Mutating a nanobody against a copper transport protein

The target is a copper transport protein from Rhodobacterales: MKYLIATLATALSLSAAPAIAHGMLSGSEPTDGEVLTEAPEAVLLEFSEDLEPALSKVTVTDSTGAPVETAAPVTDEGANTLRLDLPEIAPGTYKVDWSVTSVDTHSTSGSYSFTLN

The starting binder is a nanobody, numbered sequentially along its chain: QVQLVESGGGLVQAGDSLTLSCAASGRTDSLYGMGWFRQHPGKEREFVASIQLTTRIKYYADSVKGRFTISRDDVKNMVYLQMNSLKPEDTAVYYCAAGTRILGLRGQDDYDYWGQGTQVTVSS

The predicted pose of the binder on its target:
């Protein structure tokens, strides 16, 4: 049983690969948990890779679970970004749900929140 | 590329108000953030306020929250810093900054273009 160590080393090297590199949210405005005093005119999301915008979605819901009506997100700020223009929103806490497909064909999703006082 | 020109600095008394202006010219269509930094004598430049030009989200250093307000005039490519309730510790050279980064906007490294600065002096 001298060779169990080699098997463990192989498993660890595979677990270190690339899930972080494939279309992960690298930043947003508002940021997760941010508290604002003025209503934002859009949300911006930045990703670790370029996106397929036709296969990507962003939705915003208010604290009651009702959707905020928006158009489809755009990539005007860069191929690795999504901008979702917002209507005038009331004070409250909002959840941003995102689902993206990167140009490497991986799909990822997540959510964050912000609060408007 | 992009040129930034600050104006509105000067000597004022503690408790006074002052408005700084920053005019951006050149290839301004690539800008996503503008802001203000200040440098006290013998110190590093420190963040004061910024605005993300698409979302309109504003950021303030804790030392100026409630006293300073950043705003923009889209038509004239102007950003303003309204400074109220000025204190002697607000004495510094104020720099306008602009950048092509869409996020962050609180650190010097987030900005690509800088003005030459305008002096604000607040006497007690």
């Amino acid at each position: 049983m001298k060779y169990l160590i080699a098997t463990l080393a192989t498993a660890l090297s595979l677990s270190a690969a690339p899930a972080i590199a494939h279309g992960m949210l690298s930043g947003s405005e508002p940021t997760d948990g941010e508290v604002l005093t003025e209503a934002p005119e859009a949300v911006l999301l930045e990703f670790s890779e370029d996106l397929e915008p036709a296969l990507s979605k962003v939705t915003v819901t208010d604290s009651t679970g009702a959707p905020v009506e928006t158009a489809a997100p755009v990539t005007d700020e860069g191929a690795n970004t999504l901008r979702l223009d917002l209507p005038e929103i009331a004070p409250g806490t909002y959840k941003v749900d995102w689902s993206v497909t990167s140009v490497d064909t991986h799909s990822t999703s997540g959510s964050y929140s912000f609060t408007l006082n | 590329q992009v040129q930034l020109v600050e104006s509105g600095g000067g000597l004022v008394q503690a408790g006074d108000s002052l408005t700084l202006s920053c005019a951006a010219s050149g290839r301004t269509d690539s800008l996503y953030g503008m802001g203000w930094f200040r440098q006290h004598p013998g110190k590093e430049r420190e963040f004061v306020a910024s605005i993300q030009l698409t979302t309109r989200i504003k950021y303030y250093a804790d030392s100026v929250k409630g006293r300073f307000t950043i705003s923009r005039d889209d038509v004239k490519n102007m950003v303003y810093l309204q400074m109220n309730s000025l204190k002697p510790e607000d004495t510094a050279v104020y720099y306008c900054a602009a950048g092509t980064r869409i996020l962050g906007l609180r650190g010097q490294d987030d900005y690509d273009y800088w003005g030459q600065g305008t002096q604000v002096t607040v006497s007690s």

Every structure and binding outcome here is a computational prediction, and none comes from an experiment.

Problem: With Q52R in CDR2 and R106Y in CDR3, how does the binder compare with the starting design?

Solution: It is predicted to bind far worse. The binder's Gln52 rests against target Glu29 and Leu44, while its Arg106 only grazes target Glu34. An arginine beside a glutamate sounds attractive, but the variant cannot be placed reliably on the target, so no new contacts explain the loss.

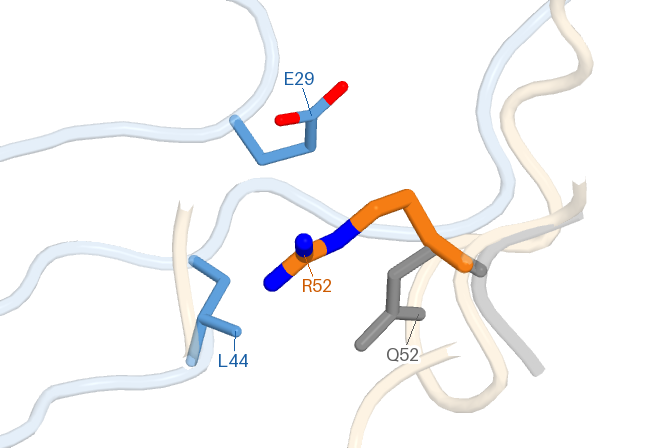
Q52R beside target Glu29 and Leu44, with the old side chain gray, the new one orange and target residues blue. In every panel, a dashed line is a polar contact in that particular model; the text counts only contacts that most of the models share.

Problem: Do I102V and L103I, both in CDR3, weaken the interaction?

Solution: Yes, the predicted interaction is much weaker. The binder's Ile102 lies against target Leu44, Glu77 and Thr81, and its Leu103 covers target strand residues Gly27, Ser28, Glu29 and Glu46. Both replacements remain hydrophobic, yet no dependable binding mode emerges, suggesting that length and branching matter here.

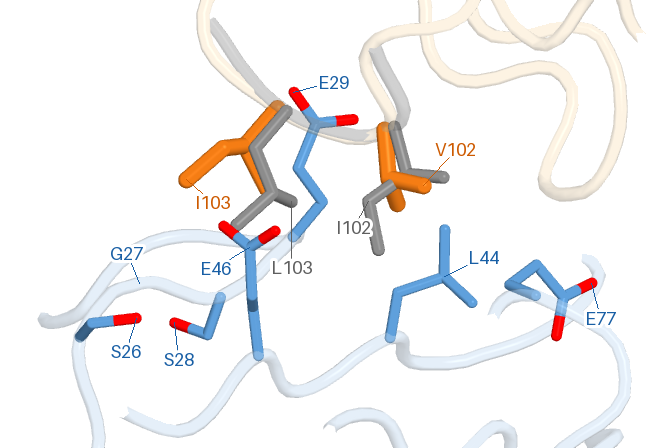
I102V and L103I overlaid on the starting pose, near target Gly27, Glu29, Leu44 and Glu77.

Problem: Does a different pair at those positions, I102L and L103N, strengthen binding?

Solution: No, computed binding gets far weaker, and the binder's placement becomes uncertain. Leucine moves the branch point at 102, while asparagine puts a polar amide where Leu103 covered the target strand. Either could be responsible.

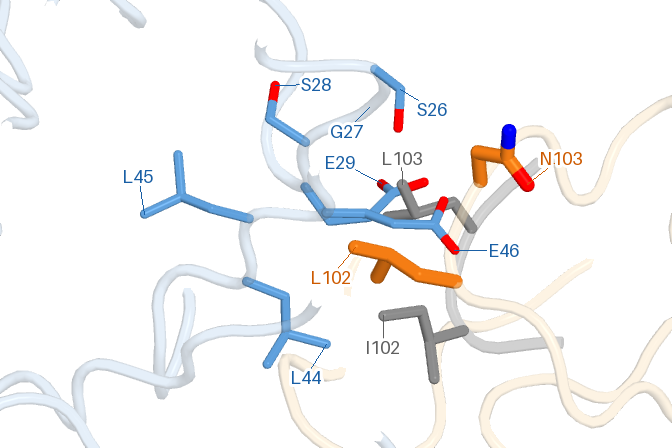
I102L and L103N with target Ser26 through Glu29 and Leu44 through Glu46.

Problem: Do Q52E and T55S in CDR2 loosen the binder's hold?

Solution: Yes, the predicted hold is greatly reduced, with no convincing complex. The binder's Thr55 touches target Ala42 and Leu44 and makes a backbone-to-backbone hydrogen bond with target Glu41. Serine gives up a methyl group there, and the new Glu52 may be repelled by target Glu29.

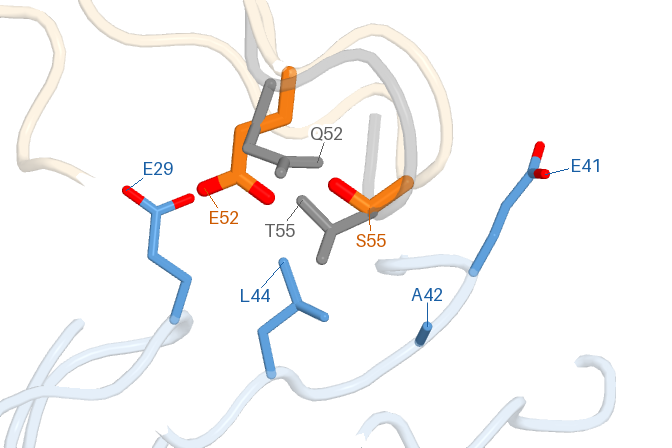
Q52E and T55S superimposed on the starting pose, beside target Glu29, Glu41, Ala42 and Leu44.

Problem: How do Q52L, T54I and L103S look for binding?

Solution: Promising: predicted binding improves, and this becomes the best design so far. Where the binder's Thr54 touched only target Arg83, its Ile54 also reaches Leu44 and Glu77. Binder Leu52 keeps contact with target Glu29 but not Leu44, and the small Ser103 merely brushes Glu29.

Elsewhere, binder Tyr32 gains a hydrogen bond to the backbone of target Glu77, and binder Thr55 replaces Tyr59 as a hydrogen-bond partner of target Glu29. The extra packing at 54 may outweigh what is lost at 103, but no single mutation can take the credit.

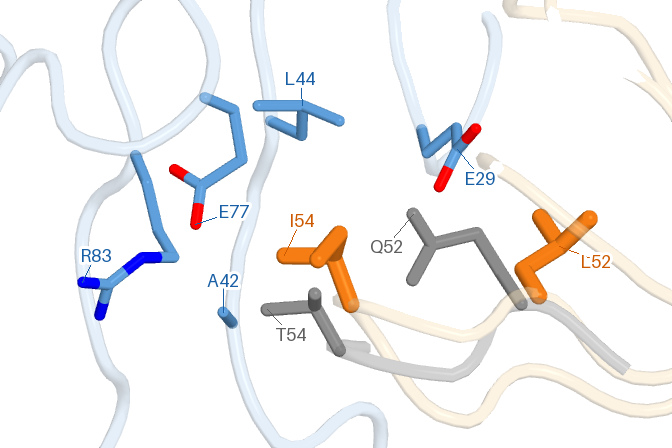
T54I and Q52L among target Glu29, Ala42, Leu44, Glu77 and Arg83.

Problem: After I102L and S103L, how does the binder compare with the best design so far?

Solution: It is predicted to bind better, and both mutations are carried forward. The restored Leu103 spreads over target Gly27, Ser28, Glu29, Leu44 and Glu46, a surface serine hardly reached. Binder Leu102 keeps target Leu44 and Glu46 and trades Glu29 for Glu77. The broader coverage plausibly explains the gain, even though the binder's Tyr32 loses its hydrogen bond. It also casts suspicion on asparagine in the earlier pairing of I102L with L103N.

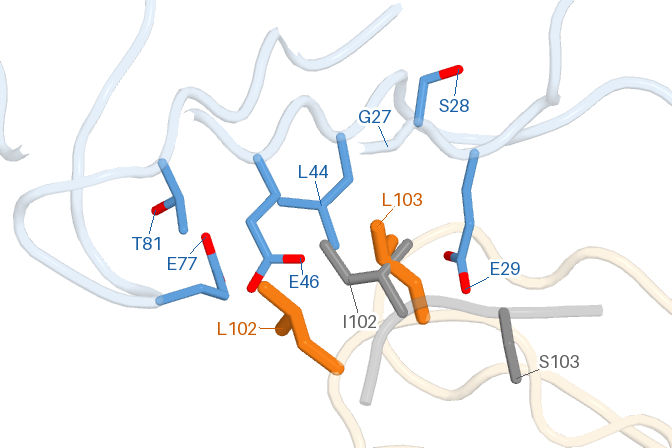
I102L and S103L against target Gly27 through Glu29, Leu44, Glu46 and Glu77.

Problem: Do I57Y in CDR2 and L102I in CDR3 weaken the interaction?

Solution: Yes, the modelled interaction weakens sharply, leaving no trustworthy pose. The binder's Ile57 nestles among target Glu29, Pro30, Leu36 and Pro40, a largely nonpolar patch where tyrosine may be too bulky. Isoleucine at 102 has already served in earlier best designs, making I57Y the likelier cause.

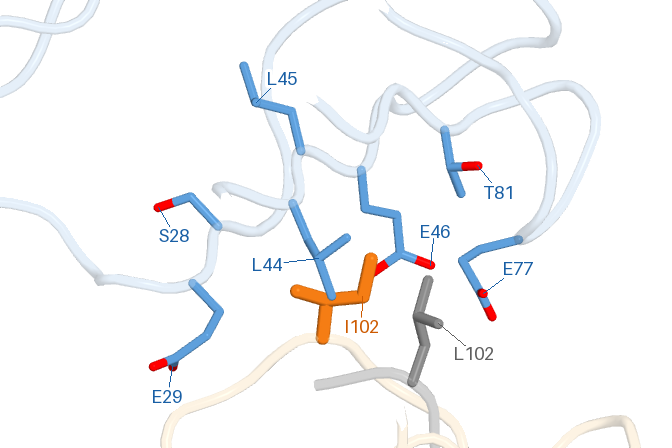
L102I near target Glu29, Leu44, Glu46, Glu77 and Thr81.

Problem: Do L52R and R106Y strengthen binding?

Solution: Yes, predicted binding strengthens, giving a new best design so far. The binder's Leu52 simply leaned on target Glu29, whereas Arg52 keeps that contact and adds a salt bridge. Binder Leu102 also picks up target Thr81. Neither residue at 106 touches the target consistently, so the salt bridge is the more plausible source of the gain.

Recall that Arg52 and Tyr106 fared very badly in the starting design. The only differences now are the binder's Ile54 and Leu102, so the value of this pair depends on one or both of them.

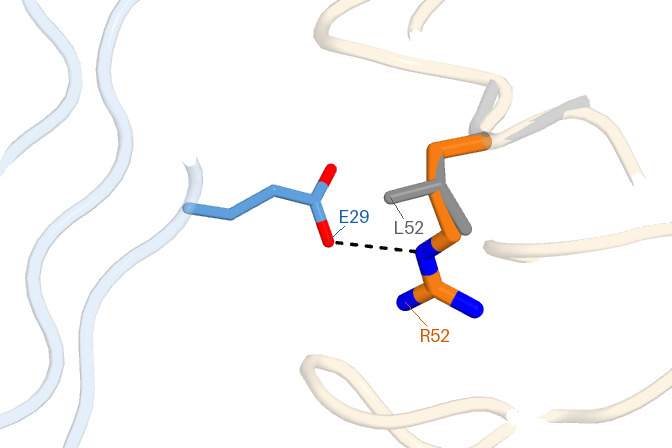
L52R next to target Glu29.

Problem: Do Y32N in CDR1, with I57S and Y59D in CDR2, reduce the binder's hold?

Solution: Yes, the computed hold is much reduced. Binder Tyr32 touched target Glu77, and binder Tyr59 hydrogen-bonded to target Glu34, but neither replacement keeps a steady contact. The new Ser57 bonds to target Glu34 while abandoning Pro30, Leu36 and Pro40. The binder shifts, and its backbone bond to target Glu41 passes from Thr55 to Ile54. The new polar contact apparently cannot repay the lost packing.

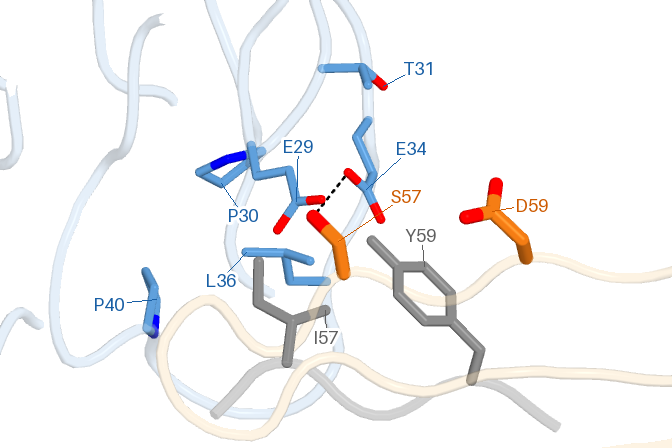
I57S and Y59D with target Glu29, Pro30, Glu34, Leu36 and Pro40.

Problem: What is the outlook for T55F and K58S in CDR2?

Solution: Poor: predicted binding deteriorates severely, and no clear pose remains. The binder's Thr55 hydrogen-bonds to target Glu29 and sits against Ala42, where a phenyl ring probably lacks room. Serine at 58 also removes the charge behind the salt bridge from binder Lys58 to target Glu38.

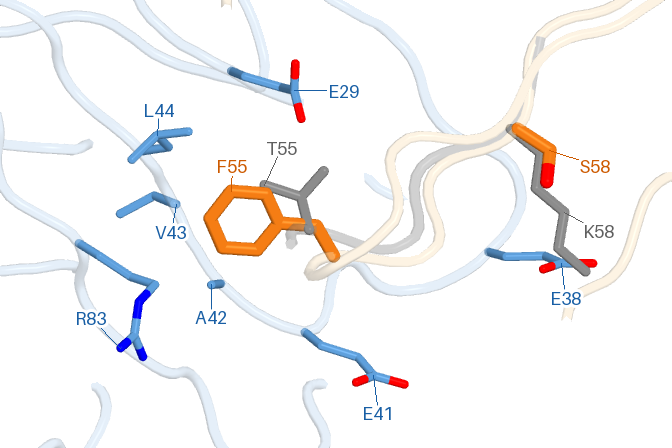
T55F and K58S laid onto the earlier pose, near target Glu29, Glu38, Glu41 and Ala42.

Problem: With R52D and L102N, how does binding compare with the best design so far?

Solution: It is expected to be far worse, and the variant finds no reliable seat. Aspartate replaces the binder's salt bridge to target Glu29 with a like charge. Asparagine is probably also a poor substitute for the leucine lying against target Leu44, Glu46, Glu77 and Thr81.

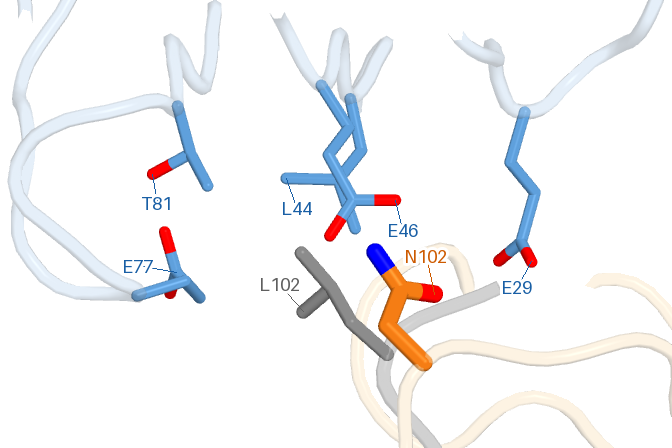
L102N overlaid on the earlier pose, among target Leu44, Glu46, Glu77 and Thr81.

Problem: Do R52E and L102I weaken the interaction?

Solution: Yes, the predicted interaction is far weaker, again without a credible pose. This time binder position 102, beside target Leu44, stays hydrophobic, which points toward the charge reversal facing target Glu29. The earlier variants with an acid at 52 fit that reading.

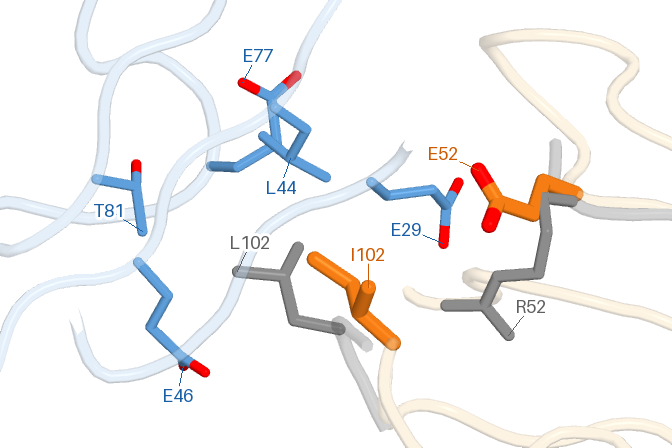
R52E and L102I superimposed on the earlier pose, with target Glu29, Leu44, Glu46 and Glu77.

Problem: Do the aromatic mutations L102F and L103Y strengthen binding?

Solution: No, modelled binding gets much weaker. Binder Phe102 lies against target Leu44, Leu45, Glu46 and Thr81, though no longer Glu77. Binder Tyr103 only skims target Glu46, surrendering leucine's broad coverage of the strand. That loss seems to outweigh a new salt bridge between binder Arg56 and target Glu41.

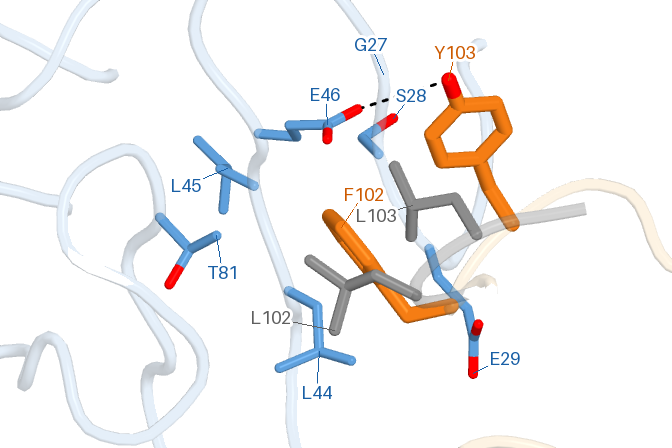
L102F and L103Y beside target Gly27 through Glu29, Leu44 through Glu46, and Thr81.

Problem: Do T55I and L103E loosen the binder's grip?

Solution: Yes, the predicted grip is far looser, and the binding geometry is unresolved. Isoleucine at 55 has no hydroxyl to offer target Glu29. Glutamate at 103 brings negative charge to where leucine lay against target Glu29 and Glu46, so repulsion may add to the damage.

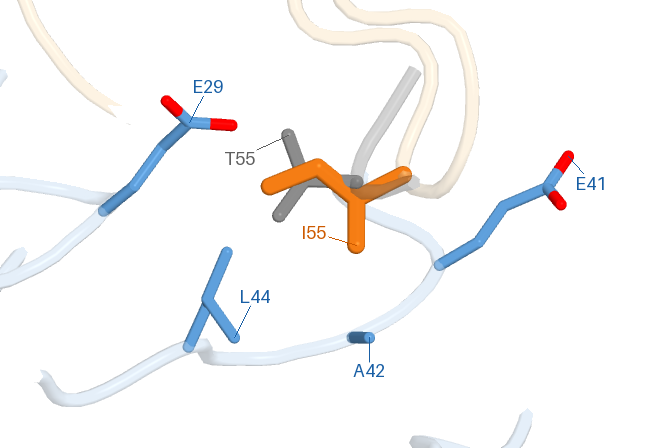
T55I placed on the earlier pose, near target Glu29, Glu41, Ala42 and Leu44.

Problem: How do I54V and L102I look for binding?

Solution: Unremarkable: predicted binding is about the same, so the best design so far stands. Binder Val54 touches target Leu44, Glu77 and Arg83, whereas Ile54 in that design touches only Arg83. Binder Ile102 keeps target Glu46 but loses Leu44, Glu77 and Thr81. One loop may be picking up what the other lets go.

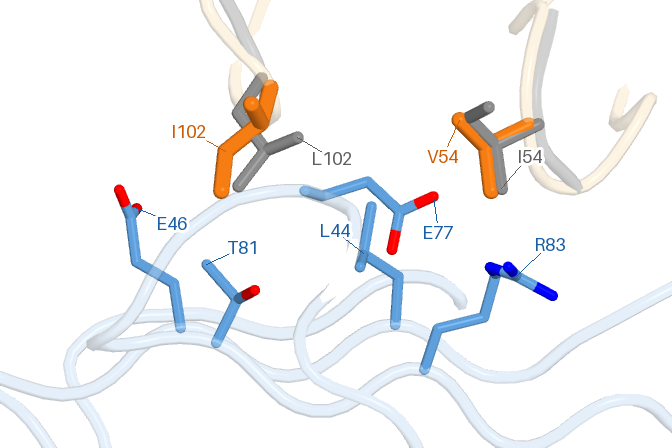
I54V and L102I with target Leu44, Glu46, Glu77, Thr81 and Arg83.

Problem: Following I57N and L102W, how does the binder compare with the best design so far?

Solution: It is computed to bind far worse. Binder Asn57 hydrogen-bonds to the target backbone at Glu41 and Ala42 but keeps only Pro40 of isoleucine's partners. Binder Trp102 retains target Leu44, Glu46 and Thr81 and loses Glu77. The binder moves, breaking the backbone bond between its Thr55 and target Glu41, and fresh contacts from its Tyr59 and Tyr60 apparently cannot compensate.

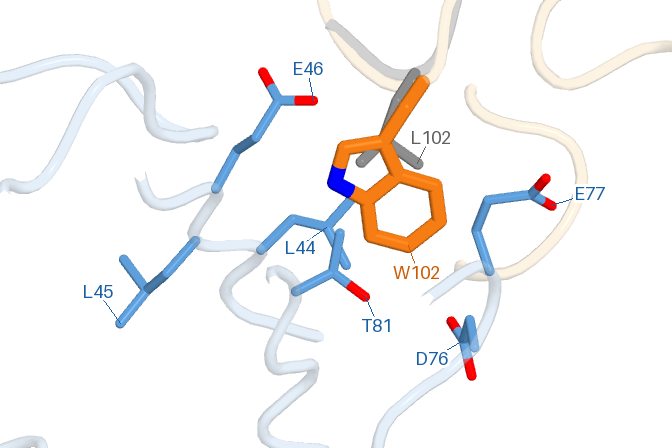
L102W among target Leu44, Glu46, Asp76, Glu77 and Thr81.

Problem: Do Y32H and L103Y weaken the interaction?

Solution: Yes, the predicted interaction weakens greatly. Binder His32 scarcely reaches target Glu77, on which tyrosine rested. Binder Tyr103 hydrogen-bonds to the backbone of target Ser26 but keeps only Gly27 from leucine's footprint. The pose changes, and target Glu29 loses its hydrogen bond from binder Thr55 and its contact with binder Ile57, suggesting that the disturbance spreads to CDR2.

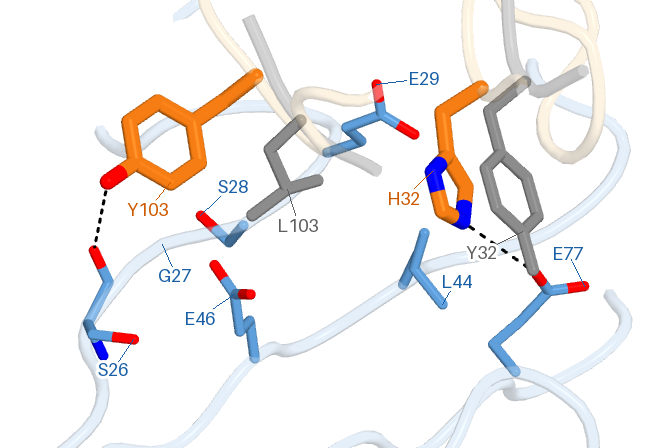
Y32H and L103Y near target Ser26 through Glu29, Glu46 and Glu77.

The best design overall is the one reached with L52R and R106Y. It differs from the start by Q52R, T54I, I102L and R106Y, and is predicted to bind far better, with a confidently modelled interface.

Its sequence is: QVQLVESGGGLVQAGDSLTLSCAASGRTDSLYGMGWFRQHPGKEREFVASIRLITRIKYYADSVKGRFTISRDDVKNMVYLQMNSLKPEDTAVYYCAAGTRLLGLYGQDDYDYWGQGTQVTVSS

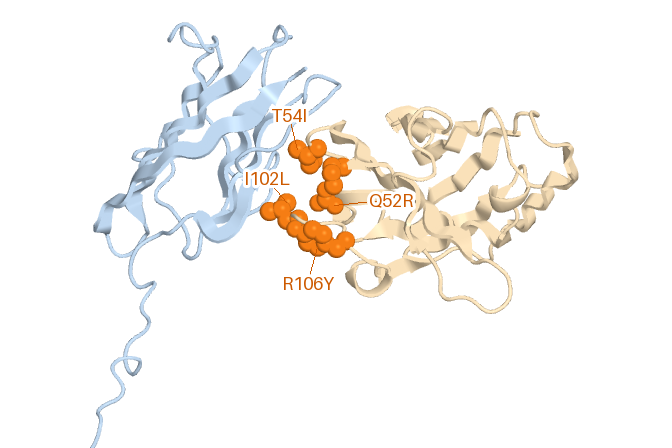
The final complex, with the target pale blue, the binder pale orange and the side chains that differ from the start as orange spheres.

What, then, does this target want? Its site is rich in glutamates, with nonpolar patches between them, and the predictions favor a binder that serves both. In CDR2 they favor Arg52 paired with target Glu29, and they retain Lys58 paired with target Glu38. The binder's small Thr55 hydrogen-bonds to target Glu29 and to the backbone of Glu41, against which its Arg56 also rests. Its Tyr32 and Tyr59 meet target Glu77 and Glu34, respectively.

For packing, the predictions favor medium-sized aliphatic side chains: Ile54 against target Arg83, Ile57 among target Pro30, Leu36 and Pro40, and leucines at 102 and 103 over the target strands bearing Leu44 and Gly27. Valine at 54 together with isoleucine at 102 does about as well. Binder Tyr106 comes along without a demonstrated role.

The predictions disfavor variants with an acid at binder position 52, a replacement for Thr55, or an aromatic or polar residue at 57 or 102. At 103, serine is tolerated in one improved variant, but those carrying isoleucine, asparagine, glutamate or tyrosine fare badly. Since every variant combines mutations, these preferences are inferences, and they depend on context: even Arg52 is favored only in the design that also carries Ile54 and Leu102.